# Side-chain changes in a minibinder for a DUF6966 protein

The surface this binder covers runs from a pair of strands, across a glycine-rich loop, to a helix with several charged side chains. It belongs to a DUF6966 domain-containing protein from Pseudomonas cichorii, and the binder is a helical miniprotein of 94 residues. Every structure and effect described here is computed, with no binding measured.

Target sequence: MSTKTEELISVLDELVAVLESDGEEHWSQWMSDARARLADSDSSGITKLRSAYGGMGSFNDLMLGQSYRDGVLCWKPGYGELNQRFYRLRDDVARLVSEVDGV

Starting binder sequence: SSESEEEEARAKRRRFLSRRLGRLMYEMAEASKSNPEIREILKIIVEMRKRGYKGNEKGVVESLKEALKKLESDEAKELLEELIEIYEEFIELE

In silico complex, binder last:
């Protein structure tokens, strides 16, 4: 397993924790599954990660910290810090996927 | 190869747009606390994401453009214009 792949797995562990802390089940499961494939030396993990970054309506434009109160969109306490950490981790995964993929 | 370089450039541009969008969404979230037009825009975006944009990305953008025509607040107009620009660039990169 390459050093970049090990780094990617480490970032994914942090990313999954952040997604889970917000209750984002769809993307936390997506990222956890990709991480498990990478840990098992299954290169389809890279493909699964890359497919998450599909532009509009994908992982690229996800925002955390949302809640609804009587049909009104509200923001959880601390959502700014949550999303700053999330955005950094999301960007790191995309970068590392590109680096592992042979460039 | 030039195909690999083009794909890398696309990926880098997509990352840049994602960062711009993150900053914009934070600004919209803050503004939505005092601007009901922005709150309505964000509600639309969240609802459309739940239904999925796939196969209807241009339709979503056209809906946002129609909403833009009805806005009164300069703040809401400026934020929505940037959102539309970012989404149009995402579509061009697909």
């Amino acid at each position: 397993m390459s050093t970049k792949t090990e780094e990617l797995i480490s970032v994914l562990d942090e990313l999954v924790a952040v997604l889970e802390s917000d209750g984002e089940e769809h993307w936390s499961q997506w990222m956890s599954d990709a991480r498990a494939r990478l840990a098992d030396s299954d290169s389809s993990g890279i493909t699964k990660l890359r497919s998450a970054y599909g532009g509009m309506g994908s992982f690229n434009d996800l925002m955390l910290g949302q809640s609804y109160r009587d049909g009104v969109l509200c923001w959880k306490p601390g959502y700014g810090e949550l999303n700053q950490r999330f955005y950094r981790l999301r960007d790191d995964v995309a970068r590392l996927v590109s680096e592992v993929d042979g460039v | 190869s030039s195909e690999s370089e083009e794909e890398e450039a696309r990926a880098k541009r997509r990352r840049f747009l994602s960062r711009r969008l993150g900053r914009l969404m934070y600004e919209m979230a803050e503004a939505s606390k005092s601007n009901p037009e922005i709150r309505e825009i964000l509600k639309i975006i969240v609802e459309m994401r739940k239904r999925g944009y796939k196969g209807n990305e241009k339709g979503v953008v056209e809906s946002l453009k129609e909403a833009l025509k009805k806005l009164e607040s300069d703040e809401a107009k400026e934020l929505l214009e940037e959102l539309i620009e970012i989404y149009e660039e995402f579509i061009e990169l697909e």

Each mutant is built from, and compared with, the parent sequence, meaning the best design up to that point. All changes are in the binder.

1. Y26W and E57V come together. Binder Y26, in helix 1, rests against target Y79 and G80, and binder E57, in helix 3, against target M56. Should the pair be adopted, the target is predicted to be held more weakly. The tryptophan also reaches target N83, but the valine only grazes M56. Either crowding by the larger ring or poorer cover of the methionine could be responsible.

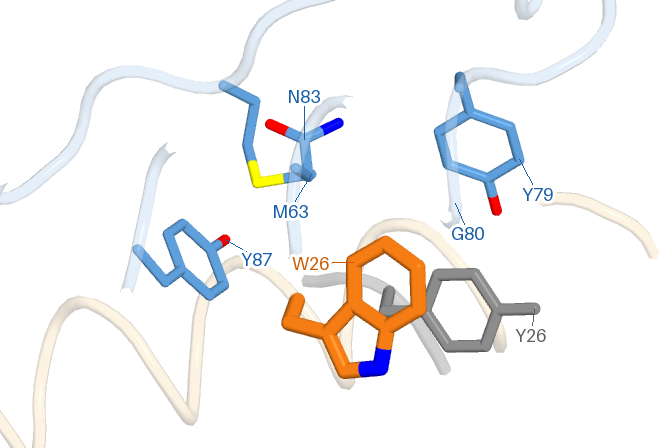
Y26W near target M63, Y79, G80, N83 and Y87, with the old side chain gray, the new one orange and the target's residues blue. Dashes in these pictures mark polar contacts in a single prediction; the text counts only contacts that most of the models share.

2. Y26V alone replaces the tyrosine lying on target Y79 and G80. What it does to predicted binding is improve it, and this mutant becomes the parent sequence. The valine only brushes target M63, Y79, G80, N83 and Y87. Binder E30 gains a backbone hydrogen bond to Y79, while binder Y87 loses its bond to target D61. A smaller side chain probably lets helix 1 settle more comfortably.

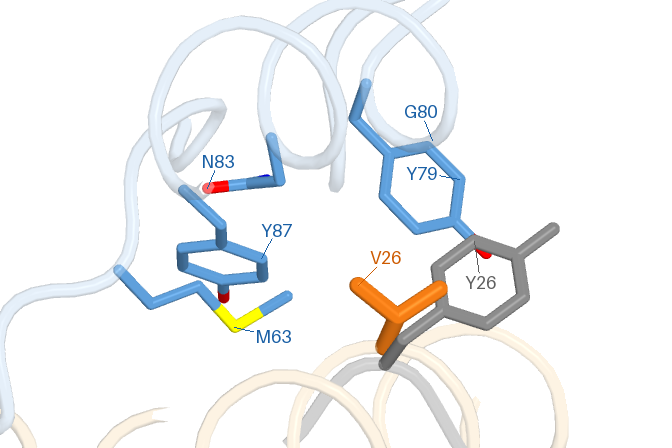
Y26V with target M63, Y79, G80, N83 and Y87.

3. Y87A removes a ring in binder helix 4 that leans on target M56. The mutant is expected to lose affinity. Alanine hardly reaches M56, and binder E57, V61 and I91 lose touch with it too. The tyrosine seems to support a whole pocket around this hydrophobic side chain.

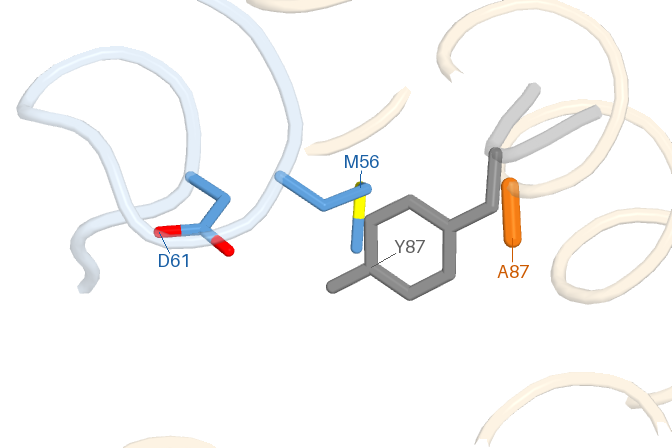
Y87A with target M56 and D61.

4. E30K and R39Y alter a helix 1 glutamate that hydrogen-bonds to target Y79 and a helix 2 arginine that skims target L73. Following these changes, the target is predicted to be bound about as well as by the parent sequence. Binder K30 keeps only the backbone bond to Y79, while binder Y39 lies against L73 and bonds to its backbone. Gain and loss may cancel, or both may be minor.

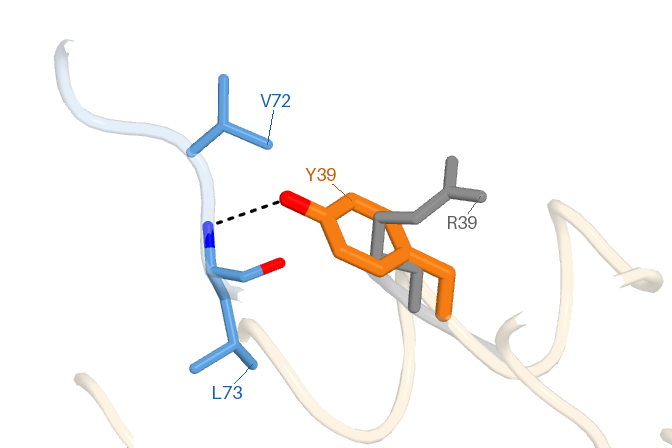
R39Y with target V72 and L73.

5. E8R is paired with R39N. Binder E8, in helix 1, hydrogen-bonds to target S98, and binder R39 makes only glancing contact with target L73. Should both be adopted, the model has the target held more tightly, so both are carried forward. The new arginine reaches target V103, and the asparagine bonds to the L73 backbone, a good use of a short amide. Yet tyrosine makes such a bond in mutant 4 without net benefit, and neither change here is isolated.

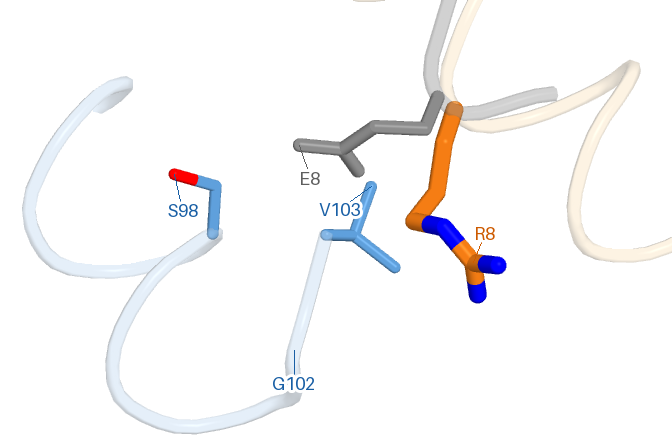
E8R with target S98, G102 and V103.

6. R14M, M25H and R49G come as a set. In helix 1, binder R14 touches target G54 and binder M25 touches target M63. Binder R49, in helix 2, forms a salt bridge with target D61, lies along G57 and L62, and bonds to the backbone of G57 and S58. The computed effect is stronger binding, and this becomes the parent sequence.

Binder M14 stays on G54, H25 hydrogen-bonds to D61 while still touching M63, and the G49 backbone bonds to target W27. Binder A29 and K33 gain contacts with target W75, although binder S18 loses bonds to the target's N60 backbone and R90. Removing the long arginine may allow a closer fit while histidine takes over at D61, but the credit belongs to the set.

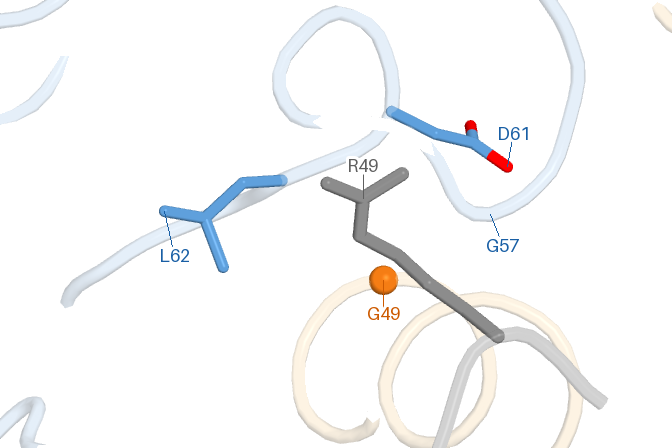
R49G with target G57, D61 and L62, the old binder laid onto the new pose.

7. F90M replaces a helix 4 ring lying on target G54 and G55. The mutant is predicted to keep the parent's affinity, and the parent stays, as it does after any tie. Methionine still covers G55. Glycines leave their backbone exposed, and a flexible nonpolar chain apparently covers it well enough.

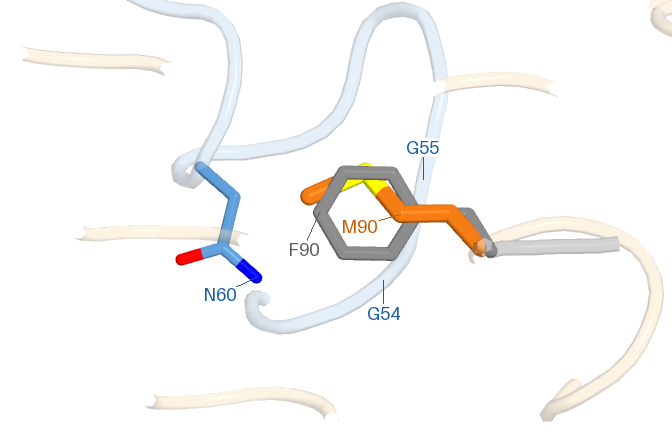
F90M with target G54, G55 and N60.

8. E30P and F90Y change the glutamate that rests on and bonds to target Y79, and the ring over target G54 and G55. Following them, the modelled binding is worse than the parent's. Proline scarcely meets Y79, tyrosine keeps only G55, and binder H25 loses its bond to target D61. Proline lacks the amide hydrogen a helix uses, so distortion of helix 1 is plausible, though the tyrosine may contribute.

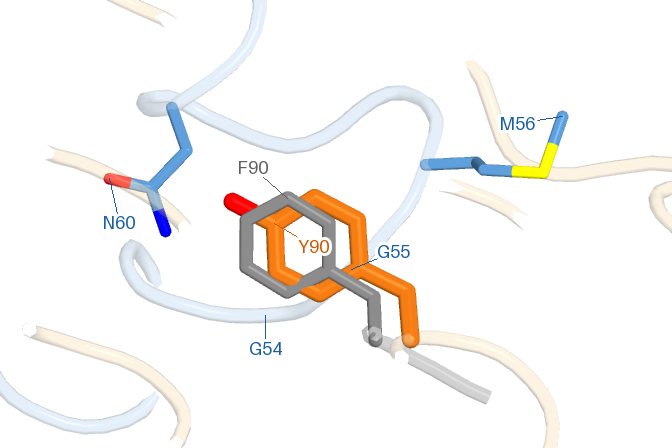
F90Y with target G54, G55, M56 and N60.

9. Y53F, K54G and L71M all fall in binder loops. Y53 shares a backbone hydrogen bond with target G57, and the other two have no lasting target contact. Should they be adopted, the target is expected to be held about equally tightly. Binder F53 trades that bond for contact with target M56, while the other positions remain off the interface, which may explain the lack of effect.

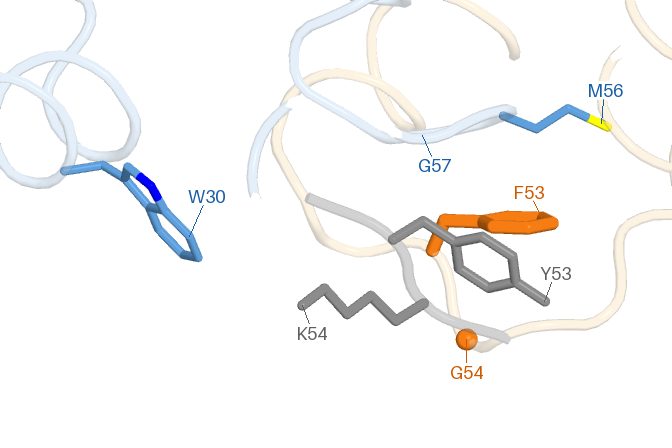
Y53F and K54G with target W30, M56 and G57.

10. E94G strips the side chain from the binder's last residue, which just brushes target G55. It does essentially nothing to predicted binding. The glycine makes no persistent contact, and there was probably little to lose at the chain's end.

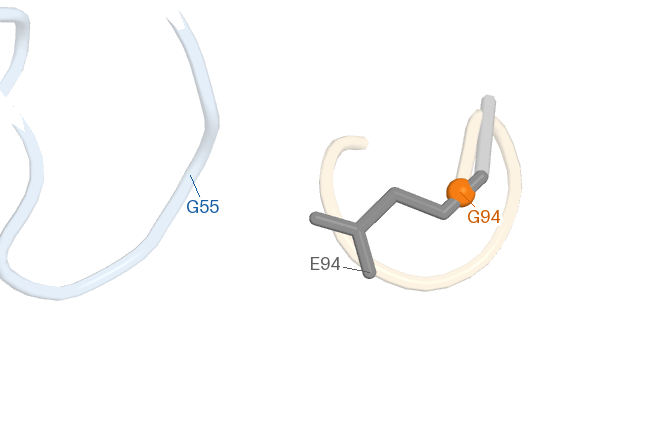
E94G with target G55.

11. Y53F now appears alone, at the residue whose backbone bonds to target G57. The mutant is computed to retain the parent's affinity. Phenylalanine keeps that bond and also touches target M56. The tyrosine hydroxyl appears dispensable, as one might expect for a contact made through the main chain.

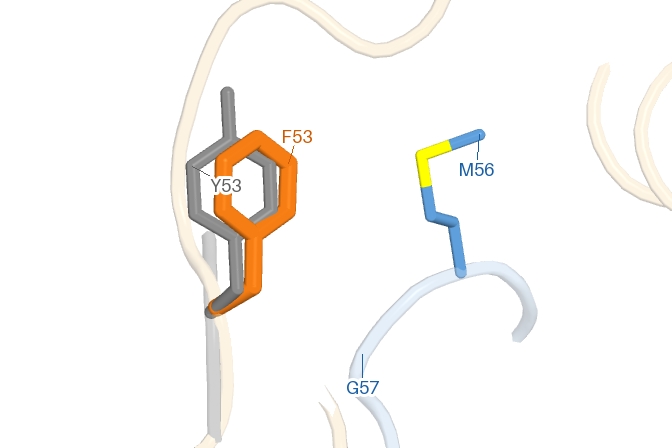
Y53F with target M56 and G57.

12. R19K joins Y53F and K54G. Binder R19, in helix 1, forms a salt bridge with target D91, Y53 bonds to the target's G57 backbone, and K54 has no regular partner. Following these changes, the target should be bound about as well as before, by the model's estimate. The salt bridge and backbone bond both survive, suggesting that either positive side chain serves at position 19.

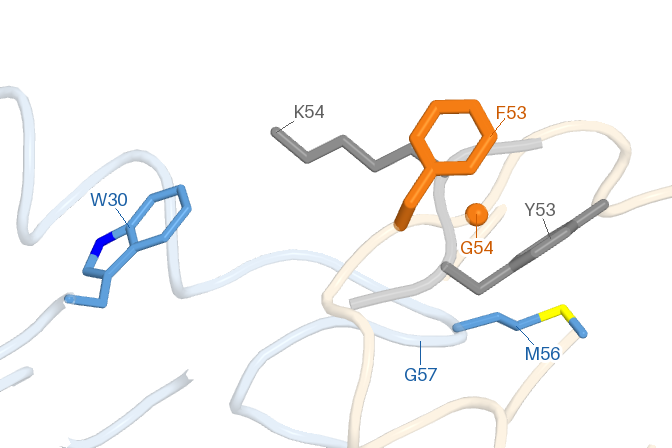
Y53F and K54G with target W30, M56 and G57.

13. G22F, H25I and F90W are combined. Binder G22, in helix 1, lightly touches target Y87 and R90, H25 bonds to target D61 beside M63, and F90 covers target G54 and G55. Should these be adopted, the predicted hold on the target is weaker. Binder F22 meets target M63, N83 and Y87, and W90 reaches target N60 and bonds to the G54 backbone. However, I25 abandons D61, the R19 salt bridge to target D91 breaks, and binder A29 loses its bond to target W75. Added bulk may be displacing helix 1 from its polar partners.

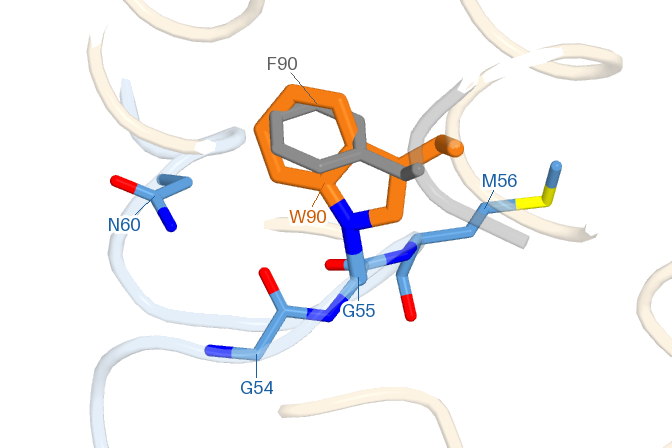
F90W with target G54, G55, M56 and N60.

14. N39D, K50Y and E57R come next. Binder N39 touches target L73 and bonds to its backbone, K50 in helix 2 skims target E24, H26, W27, L62 and Q66, and E57 lies on target M56. Their computed effect is to reduce binding greatly. Binder Y50 bonds to Q66 and R57 to the M56 backbone, but D39 lets go of L73. The bonds from binder H25 to target D61, and from binder A29 and S32 to target W75, also vanish. Aspartate cannot donate a hydrogen bond as asparagine does, which may loosen this edge, though the other changes could share the blame.

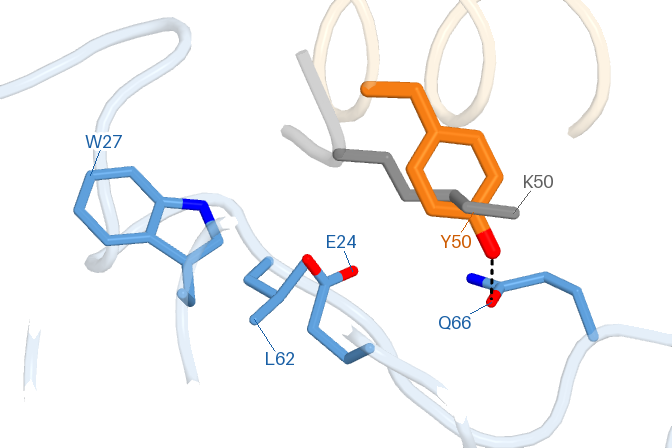
K50Y with target E24, W27, L62 and Q66.

15. E30K comes with K43Y and E47Y, both in helix 2. Binder E30 bonds to target Y79, K43 lies across target Y68, V72 and L73 and bonds to the G71 backbone, and E47 grazes Y68. The mutant is expected to roughly match the parent's affinity. Binder K30 only skims Y79, Y43 keeps just Y68, and Y47 has no stable contact. Binder A29, S32 and K33 also leave target W75. New contacts, from binder V46 to W75 and a salt bridge from binder K50 to target E24, may compensate.

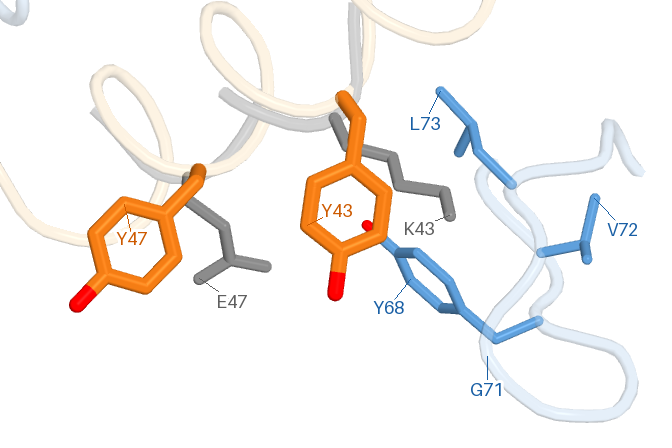
K43Y and E47Y with target Y68, G71, V72 and L73.

16. E3L changes a residue near the start of helix 1 with no sustained target contact. Following it, predicted binding is about level with the parent's. Leucine finds no partner either, so its hydrophobic surface presumably has nothing to offer the interface.

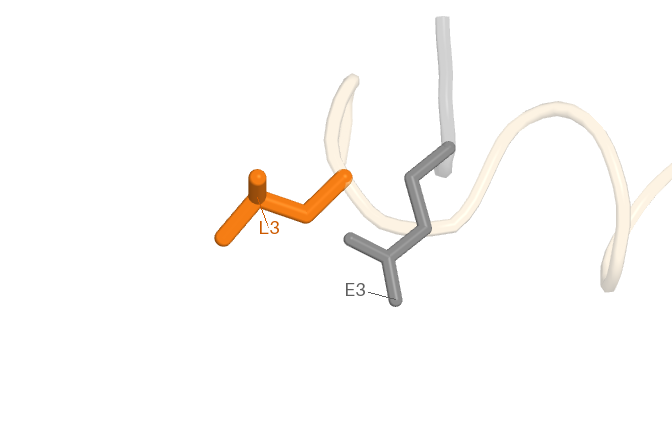
E3L, with no target residue close enough to be drawn.

17. G22A and K43A put alanine at the glycine near target Y87 and R90, and at the lysine spanning target Y68, G71, V72 and L73. Should they be adopted, the modelled grip stays about the same. Binder A22 rests on target Y87, and A43 keeps only L73. Position 22 seems to have room for a methyl group, and the lysine may matter less than its reach suggests.

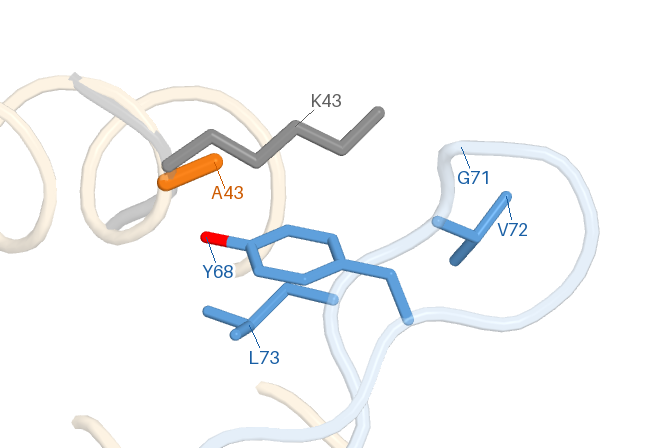
K43A with target Y68, G71, V72 and L73.

18. R15K is paired with E30Y. Binder R15, in helix 1, forms a salt bridge with target D91 and lies against A94 and the like-charged R95, while binder E30 bonds to target Y79. The pair reduces predicted binding. Binder K15 has no lasting contact, and Y30 hardly meets Y79. Since mutant 15 tolerates a similar loss at Y79, the shorter reach of K15 is the likelier cause, although it is not tested alone.

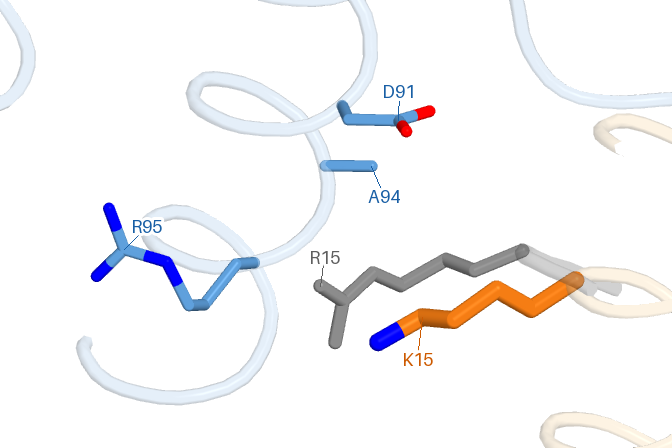
R15K with target D91, A94 and R95.

19. E57P replaces the helix 3 glutamate lying on target M56. The mutant is predicted to keep about the parent's affinity. Proline still contacts M56, so the charge looks unnecessary, and a position near the start of a helix often accommodates its ring.

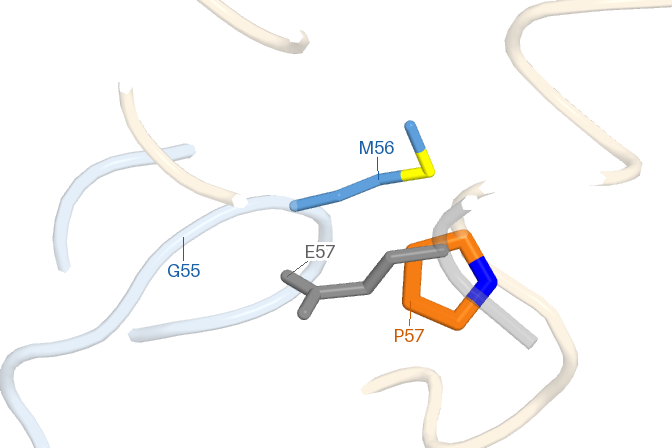
E57P with target G55 and M56.

The best design overall is mutant 6, which carries E8R, R14M, M25H, Y26V, R39N and R49G. It is predicted to bind far better than the starting design, and its interface is modelled with confidence.

Final binder sequence: SSESEEERARAKRMRFLSRRLGRLHVEMAEASKSNPEINEILKIIVEMGKRGYKGNEKGVVESLKEALKKLESDEAKELLEELIEIYEEFIELE

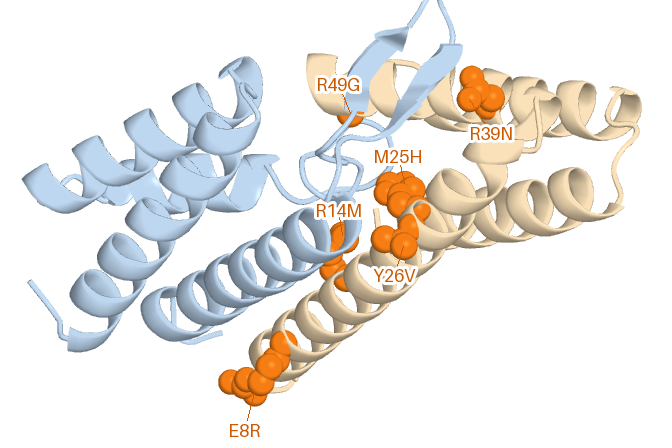
The whole final complex, with the target pale blue, the binder pale orange and the side chains that differ from the start as orange spheres.

At the target's glycine-rich loop, the predictions favor a pocket around M56, built from binder Y87, M48, E57 and V60, with phenylalanine or methionine at binder position 90 covering G55. Beside it, they favor a hydrogen-bonding partner for target D61: binder H25 provides one, and each mutant that loses this bond fares worse. A small residue at binder position 26 suits the face around target Y79 and Y87, and glycine at position 49 belongs to the favored set.

Toward the edges, the favored design meets target D91 with arginine at binder position 15 and a positive side chain at 19. At the target's strands, it offers neutral N39 to the L73 backbone and nonpolar L42 to L73 and W75. Binder positions 3, 43, 47, 54 and 94 appear tolerant.

The clearest thing to avoid is trimming binder Y87 to alanine. Large rings at binder positions 22 and 26, proline at 30, aspartate at 39 and lysine at 15 also call for caution, though each is seen only alongside other changes. Throughout, the predictions favor a comfortable fit with satisfied polar groups over added bulk.